# Fitting a helical minibinder to the strands of a histidine kinase

A β-sheet offers a binder little depth, so recognition has to be assembled from shallow contacts with side chains of very different chemistry. The site studied here, on a histidine kinase from Winogradskyella, mixed aromatic and aliphatic groups with polar and charged ones. The problem was to cover the oily surfaces without leaving polar groups buried and unpaired.

Target sequence: MAHLKNSGVIAKNGLLPAVEKLAKNASGINGLEFEVQSFGLDQRLDNSLEISIFRIIQELVTNIIKHAKATQGTIHITNHSDNLNIMVEDNGVGFNPKQLSKTKPGMGITSIDKRVESLDGKFTIESEISKGTTVIIDLPL

Starting minibinder, 77 residues: MSEEDEKELNFQEYLFKKYVKIYRIEHGLPYDENGKPLKNITEEHLEEVYKEHFSFLKDKPEISKELLKRVAEEEFQ

Predicted starting complex, target first:
Amino acid sequence: MAHLKNSGVIAKNGLLPAVEKLAKNASGINGLEFEVQSFGLDQRLDNSLEISIFRIIQELVTNIIKHAKATQGTIHITNHSDNLNIMVEDNGVGFNPKQLSKTKPGMGITSIDKRVESLDGKFTIESEISKGTTVIIDLPL
Amino acid sequence: MSEEDEKELNFQEYLFKKYVKIYRIEHGLPYDENGKPLKNITEEHLEEVYKEHFSFLKDKPEISKELLKRVAEEEFQ
Repeated sequence: MAHLKNSGVIAKNGLLPAVEKLAKNASGINGLEFEVQSFGLDQRLDNSLEISIFRIIQELVTNIIKHAKATQGTIHITNHSDNLNIMVEDNGVGFNPKQLSKTKPGMGITSIDKRVESLDGKFTIESEISKGTTVIIDLPL
Repeated sequence: MSEEDEKELNFQEYLFKKYVKIYRIEHGLPYDENGKPLKNITEEHLEEVYKEHFSFLKDKPEISKELLKRVAEEEFQ
């Protein structure tokens, strides 16, 4: 039911206000502060796409809250007309990406990767122990 | 260049540097134990990264030129 209420907010106000609300709600949890930055989101995307993107960002933010022990998180969304770029970054504990399946099996990375793939997108993850994690998603529009 | 254009360029530069790090790993361009590159990336390598991830900027040649210049300055010095 909570996810359906977010769908209505996205339909009315678009993706960016929903992402800003998500970031605000996540801020303050264990000292974590989120920033949201965007370019080109004054144009609306297809509503089903906006919902799919929100779910991806929501899962990434949940991973930061649950696992990163971060003090800073950043969400960047850039709409370039032919491409949507999403970056979600934290300054938390990080991990060794060569050992991802062994080290972080509960983070839902595989399901996020498959969801991005279903949108014909690219999912890229960069992480280093004690340096934090950066997720980059490129979606064709 | 507006403040908004400069802000976006700074983000694109940050993102480009992330992709260069990944490109180095994928193409056997090693780092030493301190994280310093042992081999120079070439302008052709930077162009490959640009074409793969930043081709949407090709209609904005002043921004593209400045982005490549900033990344090259970081990688070649």

Nothing was measured in the laboratory: every structure and outcome was computed. Each mutant was made from the best design so far, called the baseline, and compared with it.

## The binder's first helix and its flanking contacts

The first mutant was F11M+E52R+F56A. In the binder's first helix, Phe11 had rested on the target's His76 and Met87; in the second, Glu52 had paired with target Lys122 and Phe56 had lain against target His80. Predicted binding was diminished, and no reliable placement emerged. Losing two aromatic rings and bringing a positive charge toward a lysine could each have contributed.

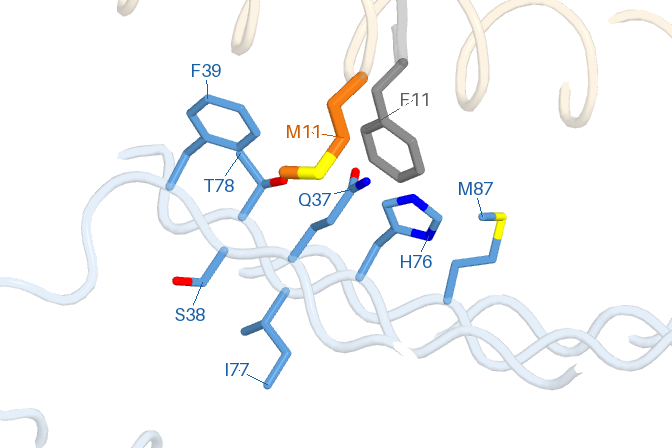
F11M near target Phe39, His76 and Met87, with the old side chain gray, the new one orange and target residues blue. Dashes in these pictures mark polar contacts in a single prediction; the text counts only contacts that most of the models share.

E4R+P30G+S64A altered binder residues in the first helix, a loop and the third helix, none in lasting contact with the target. Predicted affinity improved, and all three changes entered the baseline. Arg4 now lay against target Phe39, while Gly30 and Ala64 made no steady contact. Arginine's long chain and flat guanidinium group suit an aromatic face, making it the likeliest contributor, although it was not isolated.

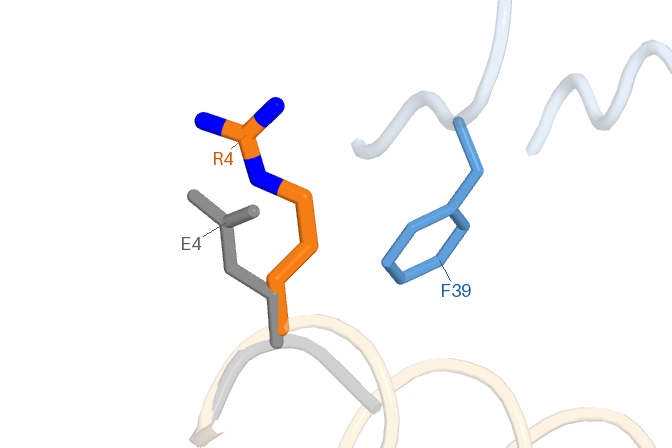
E4R beside target Phe39.

E8L+K18R changed two first-helix residues. Binder Glu8 had leaned on target Phe39, and binder Lys18 had formed salt bridges to target Glu89 and Glu126 and a hydrogen bond to target Thr134. Against the baseline, modelled binding was inferior, with no dependable arrangement of the chains. Arginine kept the charge, so its different shape, or the loss of the glutamate, may have mattered.

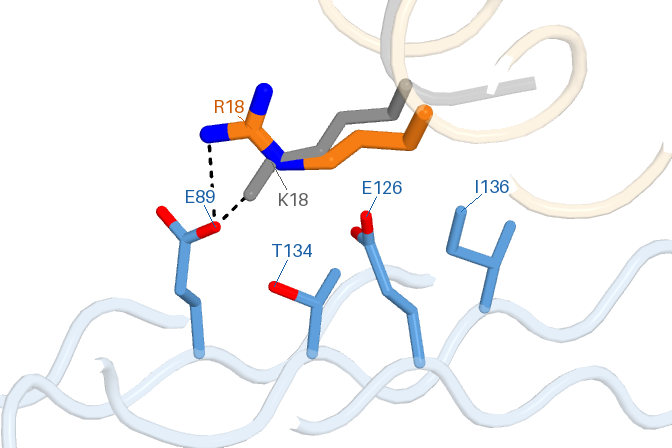
K18R among target Glu89, Glu126, Thr134 and Ile136.

In R4K+F11A, the binder gave up the arginine on target Phe39 and the ring on target His76 and Met87. The model suggested that this hindered recognition, and it could not place the binder with confidence. Alanine would leave most of the ring's space empty, and lysine lacks arginine's flat end.

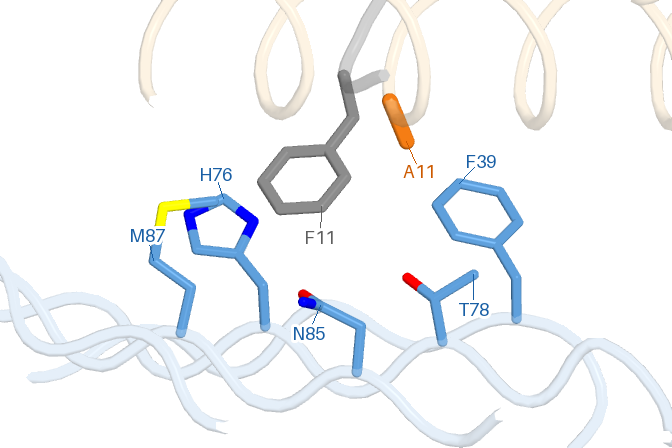
F11A facing target Phe39, His76, Thr78 and Met87.

K21M+H53I was examined next. Binder Lys21, in the first helix, had paired with target Glu126 and Glu128, while binder His53, in the second, had only grazed target Asp138. Predicted binding was greatly diminished, and the complex was left undefined. Both changes put hydrocarbon-rich groups near carboxylates, probably sacrificing polar attraction.

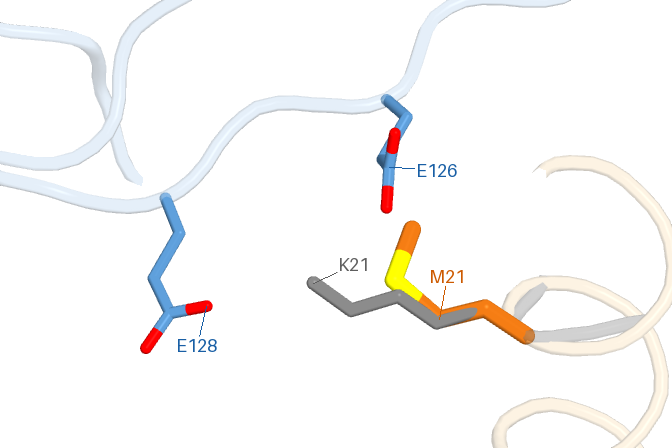
K21M, laid onto the earlier design's pose, near target Glu126 and Glu128.

E8K+F56E replaced the binder glutamate on target Phe39 and the binder ring that lay on target His80 and Asn83. Computed affinity worsened, and no convincing binding mode remained. Glutamate could hardly cover the loop as a ring did, although the charge reversal at binder position 8 may also have been costly.

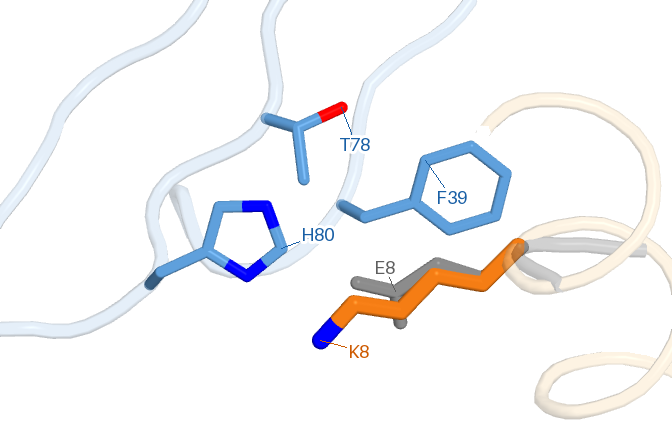
E8K near target Phe39, Thr78 and His80.

## The middle of the sheet

F11N+L15Q+Y19N put amides along one face of the first helix. Binder Phe11 had covered target His76 and Met87, and binder Leu15 had touched target Ile136. Binder Tyr19 had rested on target Thr124 and Ile136 and hydrogen-bonded to target Asp138. The mutant's predicted binding was far inferior, and its position was uncertain. Stripping so much nonpolar surface at once probably removed much of the drive to associate.

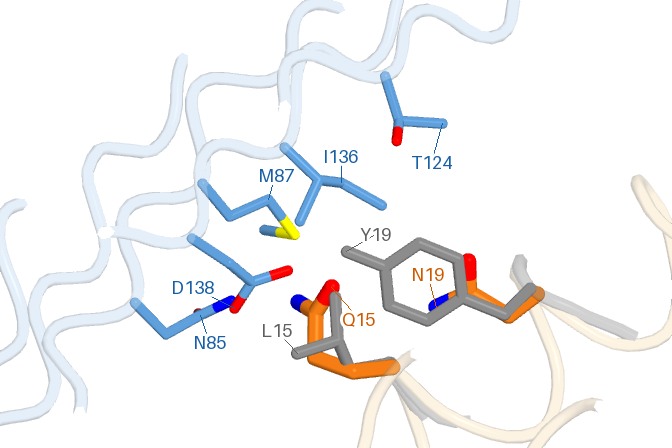
Y19N and L15Q, laid onto the earlier design's pose, near target Asn85, Ile136 and Asp138.

Y14W+L15H changed binder Tyr14, which had lain on target Met87 and Glu89 and hydrogen-bonded to the latter, and binder Leu15, the neighbour of target Ile136. The model suggested that recognition was severely hindered, and it offered no trustworthy complex. Two bulky, rigid rings may have been hard to accommodate against the sheet.

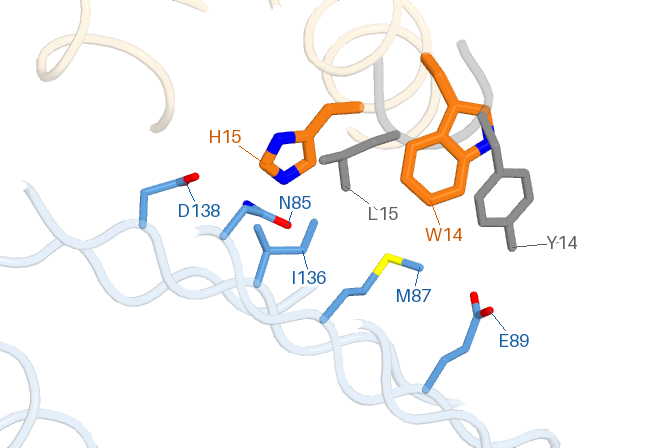
L15H and Y14W opposite target Asn85, Met87, Glu89 and Ile136.

R4W+L15F placed aromatic rings where the binder's arginine had met target Phe39 and its leucine had met target Ile136. Predicted binding was diminished, again without a settled orientation. Extra hydrophobic surface was apparently not enough, and a ring at binder position 15 may have crowded the strands.

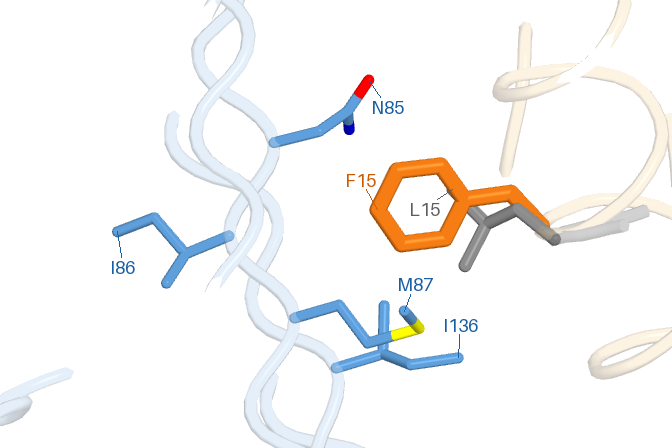
L15F near target Asn85, Met87 and Ile136.

F11Y+F56Q+D59S altered the binder ring on target His76 and Met87, the binder ring on target His80 and Asn83, and a binder loop aspartate close to the like-charged target Asp82. Computed affinity worsened sharply, and the binder found no secure position. Any relief of repulsion was presumably outweighed by the lost ring at position 56, the added hydroxyl at position 11, or both.

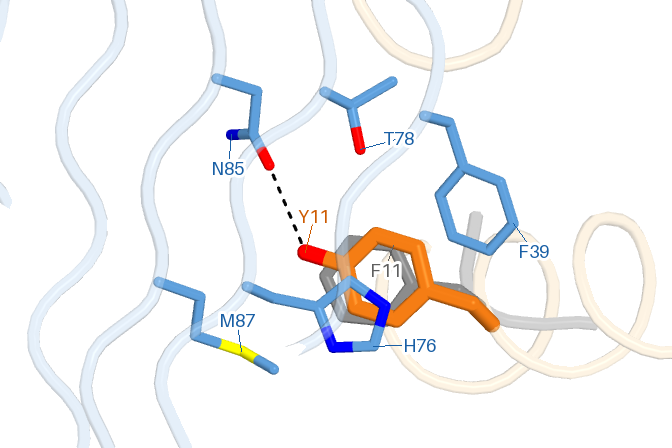
F11Y facing target Phe39, His76, Thr78 and Met87.

F11I+Y19N removed the binder's phenylalanine from target His76 and Met87 and its tyrosine from target Thr124, Ile136 and Asp138. Beside the baseline, modelled binding was far inferior, and no reliable structure of the pair resulted. Isoleucine is nonpolar but lacks a flat face, and asparagine was probably too short to replace tyrosine's packing and hydrogen bond.

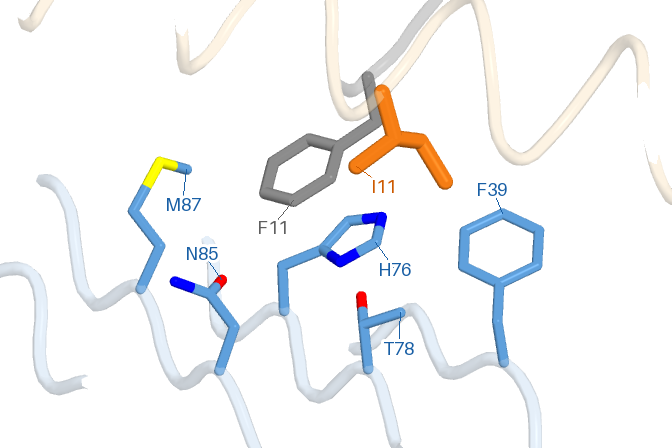
F11I, laid onto the earlier design's pose, near target Phe39, His76 and Met87.

F11Q+Y19K+I41L changed the same two aromatic contacts, together with a binder loop residue that had no steady partner on the target. The model suggested that recognition was strongly hindered, with the docking unresolved. Lysine might in principle have paired with target Asp138, but flexible polar chains seemed poor substitutes for the two rings.

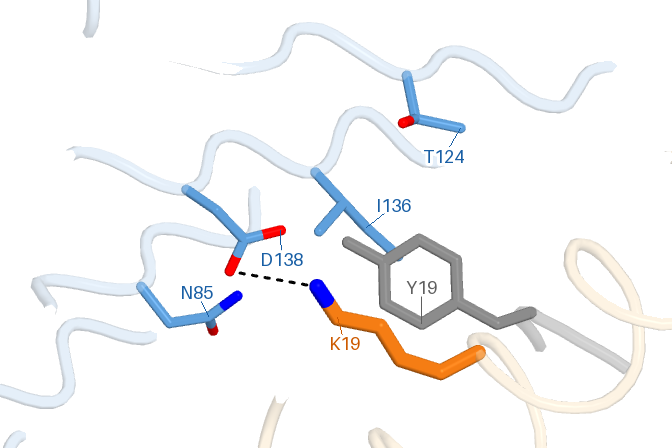
Y19K near target Thr124, Ile136 and Asp138.

## From target Phe39 and His80 across to Glu89

Q12A+Y14I was then examined. In the first helix, binder Gln12 had hydrogen-bonded to target His80, and binder Tyr14 had covered target Met87 and Glu89, with a hydrogen bond to the glutamate. Predicted binding was greatly enhanced, and both changes were carried forward.

Ala12 only brushed target His80, and Ile14 settled on target His76. Binder Phe11 left target Met87 and gained target Gln37, Ser38 and Phe39, while binder Lys18 lost its salt bridge to target Glu126 and its hydrogen bond to target Thr134. The smaller side chains apparently let the helix reseat itself, with better packing repaying the lost polar bonds. Neither change could be credited alone.

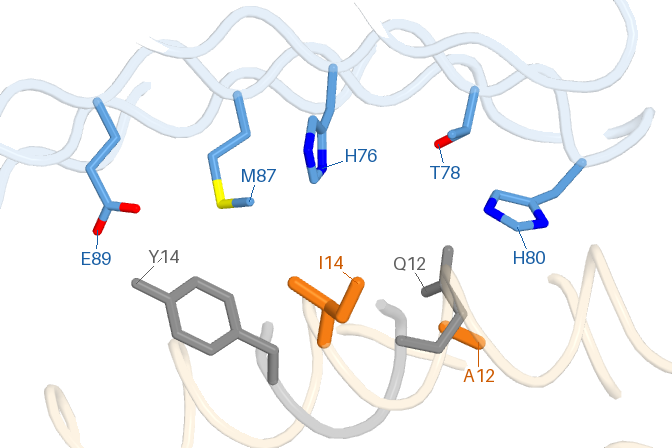
Y14I and Q12A near target His76, His80, Met87 and Glu89.

K7E+L15T changed binder Lys7, which had lain on target Phe39, and binder Leu15, by then touching target Asn85 and Ile136. Predicted affinity improved, and this mutant became the baseline. Glu7 still rested on the target's ring, and Thr15 kept only the contact with Asn85. A salt bridge from binder Lys58 to target Asp82 disappeared. The contacts did not explain the gain, though compact threonine may have suited the reseated helix and the polar asparagine.

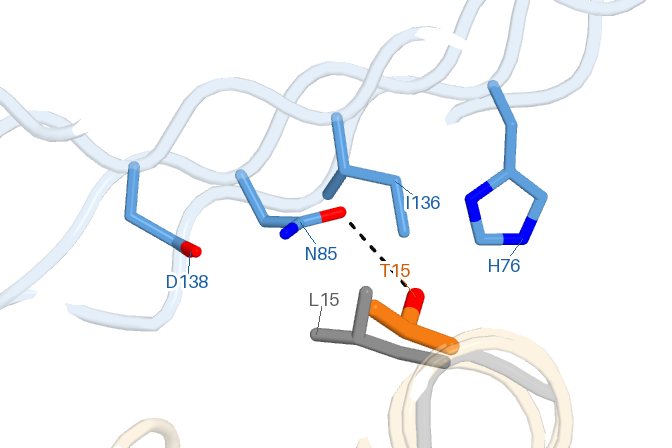
L15T near target His76, Asn85 and Ile136.

E7K+E8Q+A12V revisited that end of the helix. Binder Glu7 and Glu8 had both touched target Phe39, Glu8 had also packed against and hydrogen-bonded to target His80, and binder Ala12 had skimmed that histidine. The mutant's modelled binding was inferior to the baseline's.

The new side chains kept those contacts, and binder His53 gained a hydrogen bond to target Lys122. However, binder Ile14, Thr15 and Lys18 lost their packing on target His76, Asn85 and Met87, respectively. The added bulk or altered charge may have shifted the helix enough to loosen its middle.

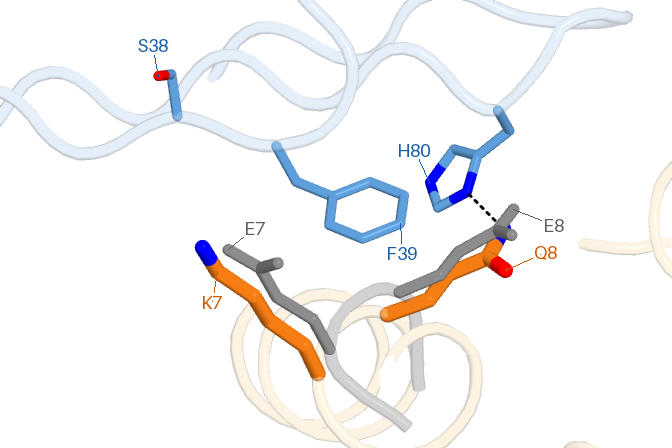
E8Q and E7K beside target Ser38, Phe39 and His80.

In K18E+K21R, binder Lys18 had lain on target Met87 and Glu89, forming a salt bridge with the latter, whereas binder Lys21 had scarcely reached target Glu126. The model suggested that the changes severely hindered recognition. Glu18 still touched target Met87 but now brought a negative charge close to target Glu89. Arg21 gained a salt bridge to target Glu126 and a hydrogen bond to target Thr134, which apparently could not offset that repulsion.

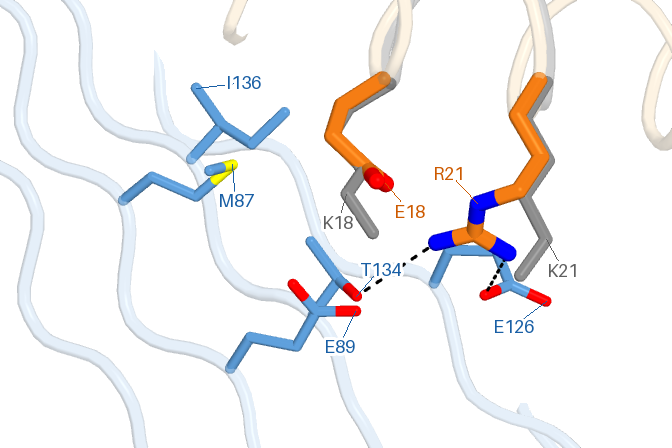
K18E and K21R among target Met87, Glu89, Glu126 and Thr134.

## The assembled interface

The best design carried E4R+K7E+Q12A+Y14I+L15T+P30G+S64A. Its predicted binding was far better than that of the start, and its interface was modelled with confidence.

Final sequence: MSERDEEELNFAEITFKKYVKIYRIEHGLGYDENGKPLKNITEEHLEEVYKEHFSFLKDKPEIAKELLKRVAEEEFQ

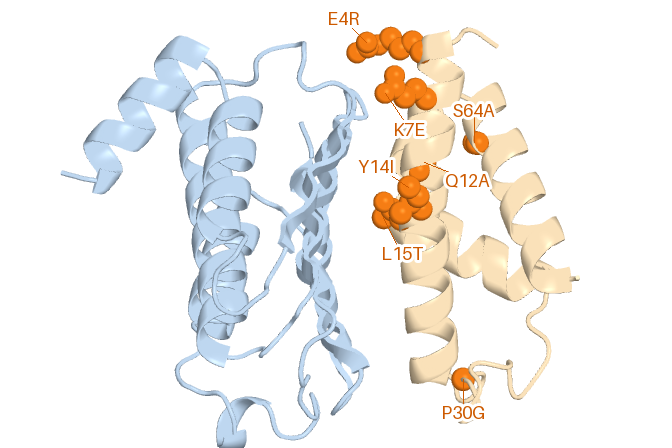
The whole final complex, with the target pale blue, the binder pale orange and side chains that differ from the start as orange spheres.

Because no change was tested alone, the preferences at individual positions remained inferences. The predictions favored phenylalanine at binder position 11, spread over target Gln37, Ser38, Phe39, His76 and Thr78. They favored tyrosine at 19, covering target Thr124 and Ile136 and hydrogen-bonding to target Asp138, and phenylalanine at 56, against target His80 and Asn83. Every mutant that replaced one of these rings fared worse.

Near those rings, the predictions favored modest size: alanine at binder position 12, isoleucine at 14 and threonine at 15. Binder Arg4, Glu7 and Glu8 gathered around target Phe39, with Arg4 also pairing with target Asp42 and Glu8 hydrogen-bonding to target His80. Farther along, binder Ile22 and Ile25 packed against target Glu126, and binder Lys18 and Glu52 supplied opposite charges to target Glu89 and Lys122.

The features to avoid, by the same predictions, were lost aromatic anchors, oversized rings at binder positions 14 and 15, wholesale polar replacement of the packing face, and a negative charge facing target Glu89.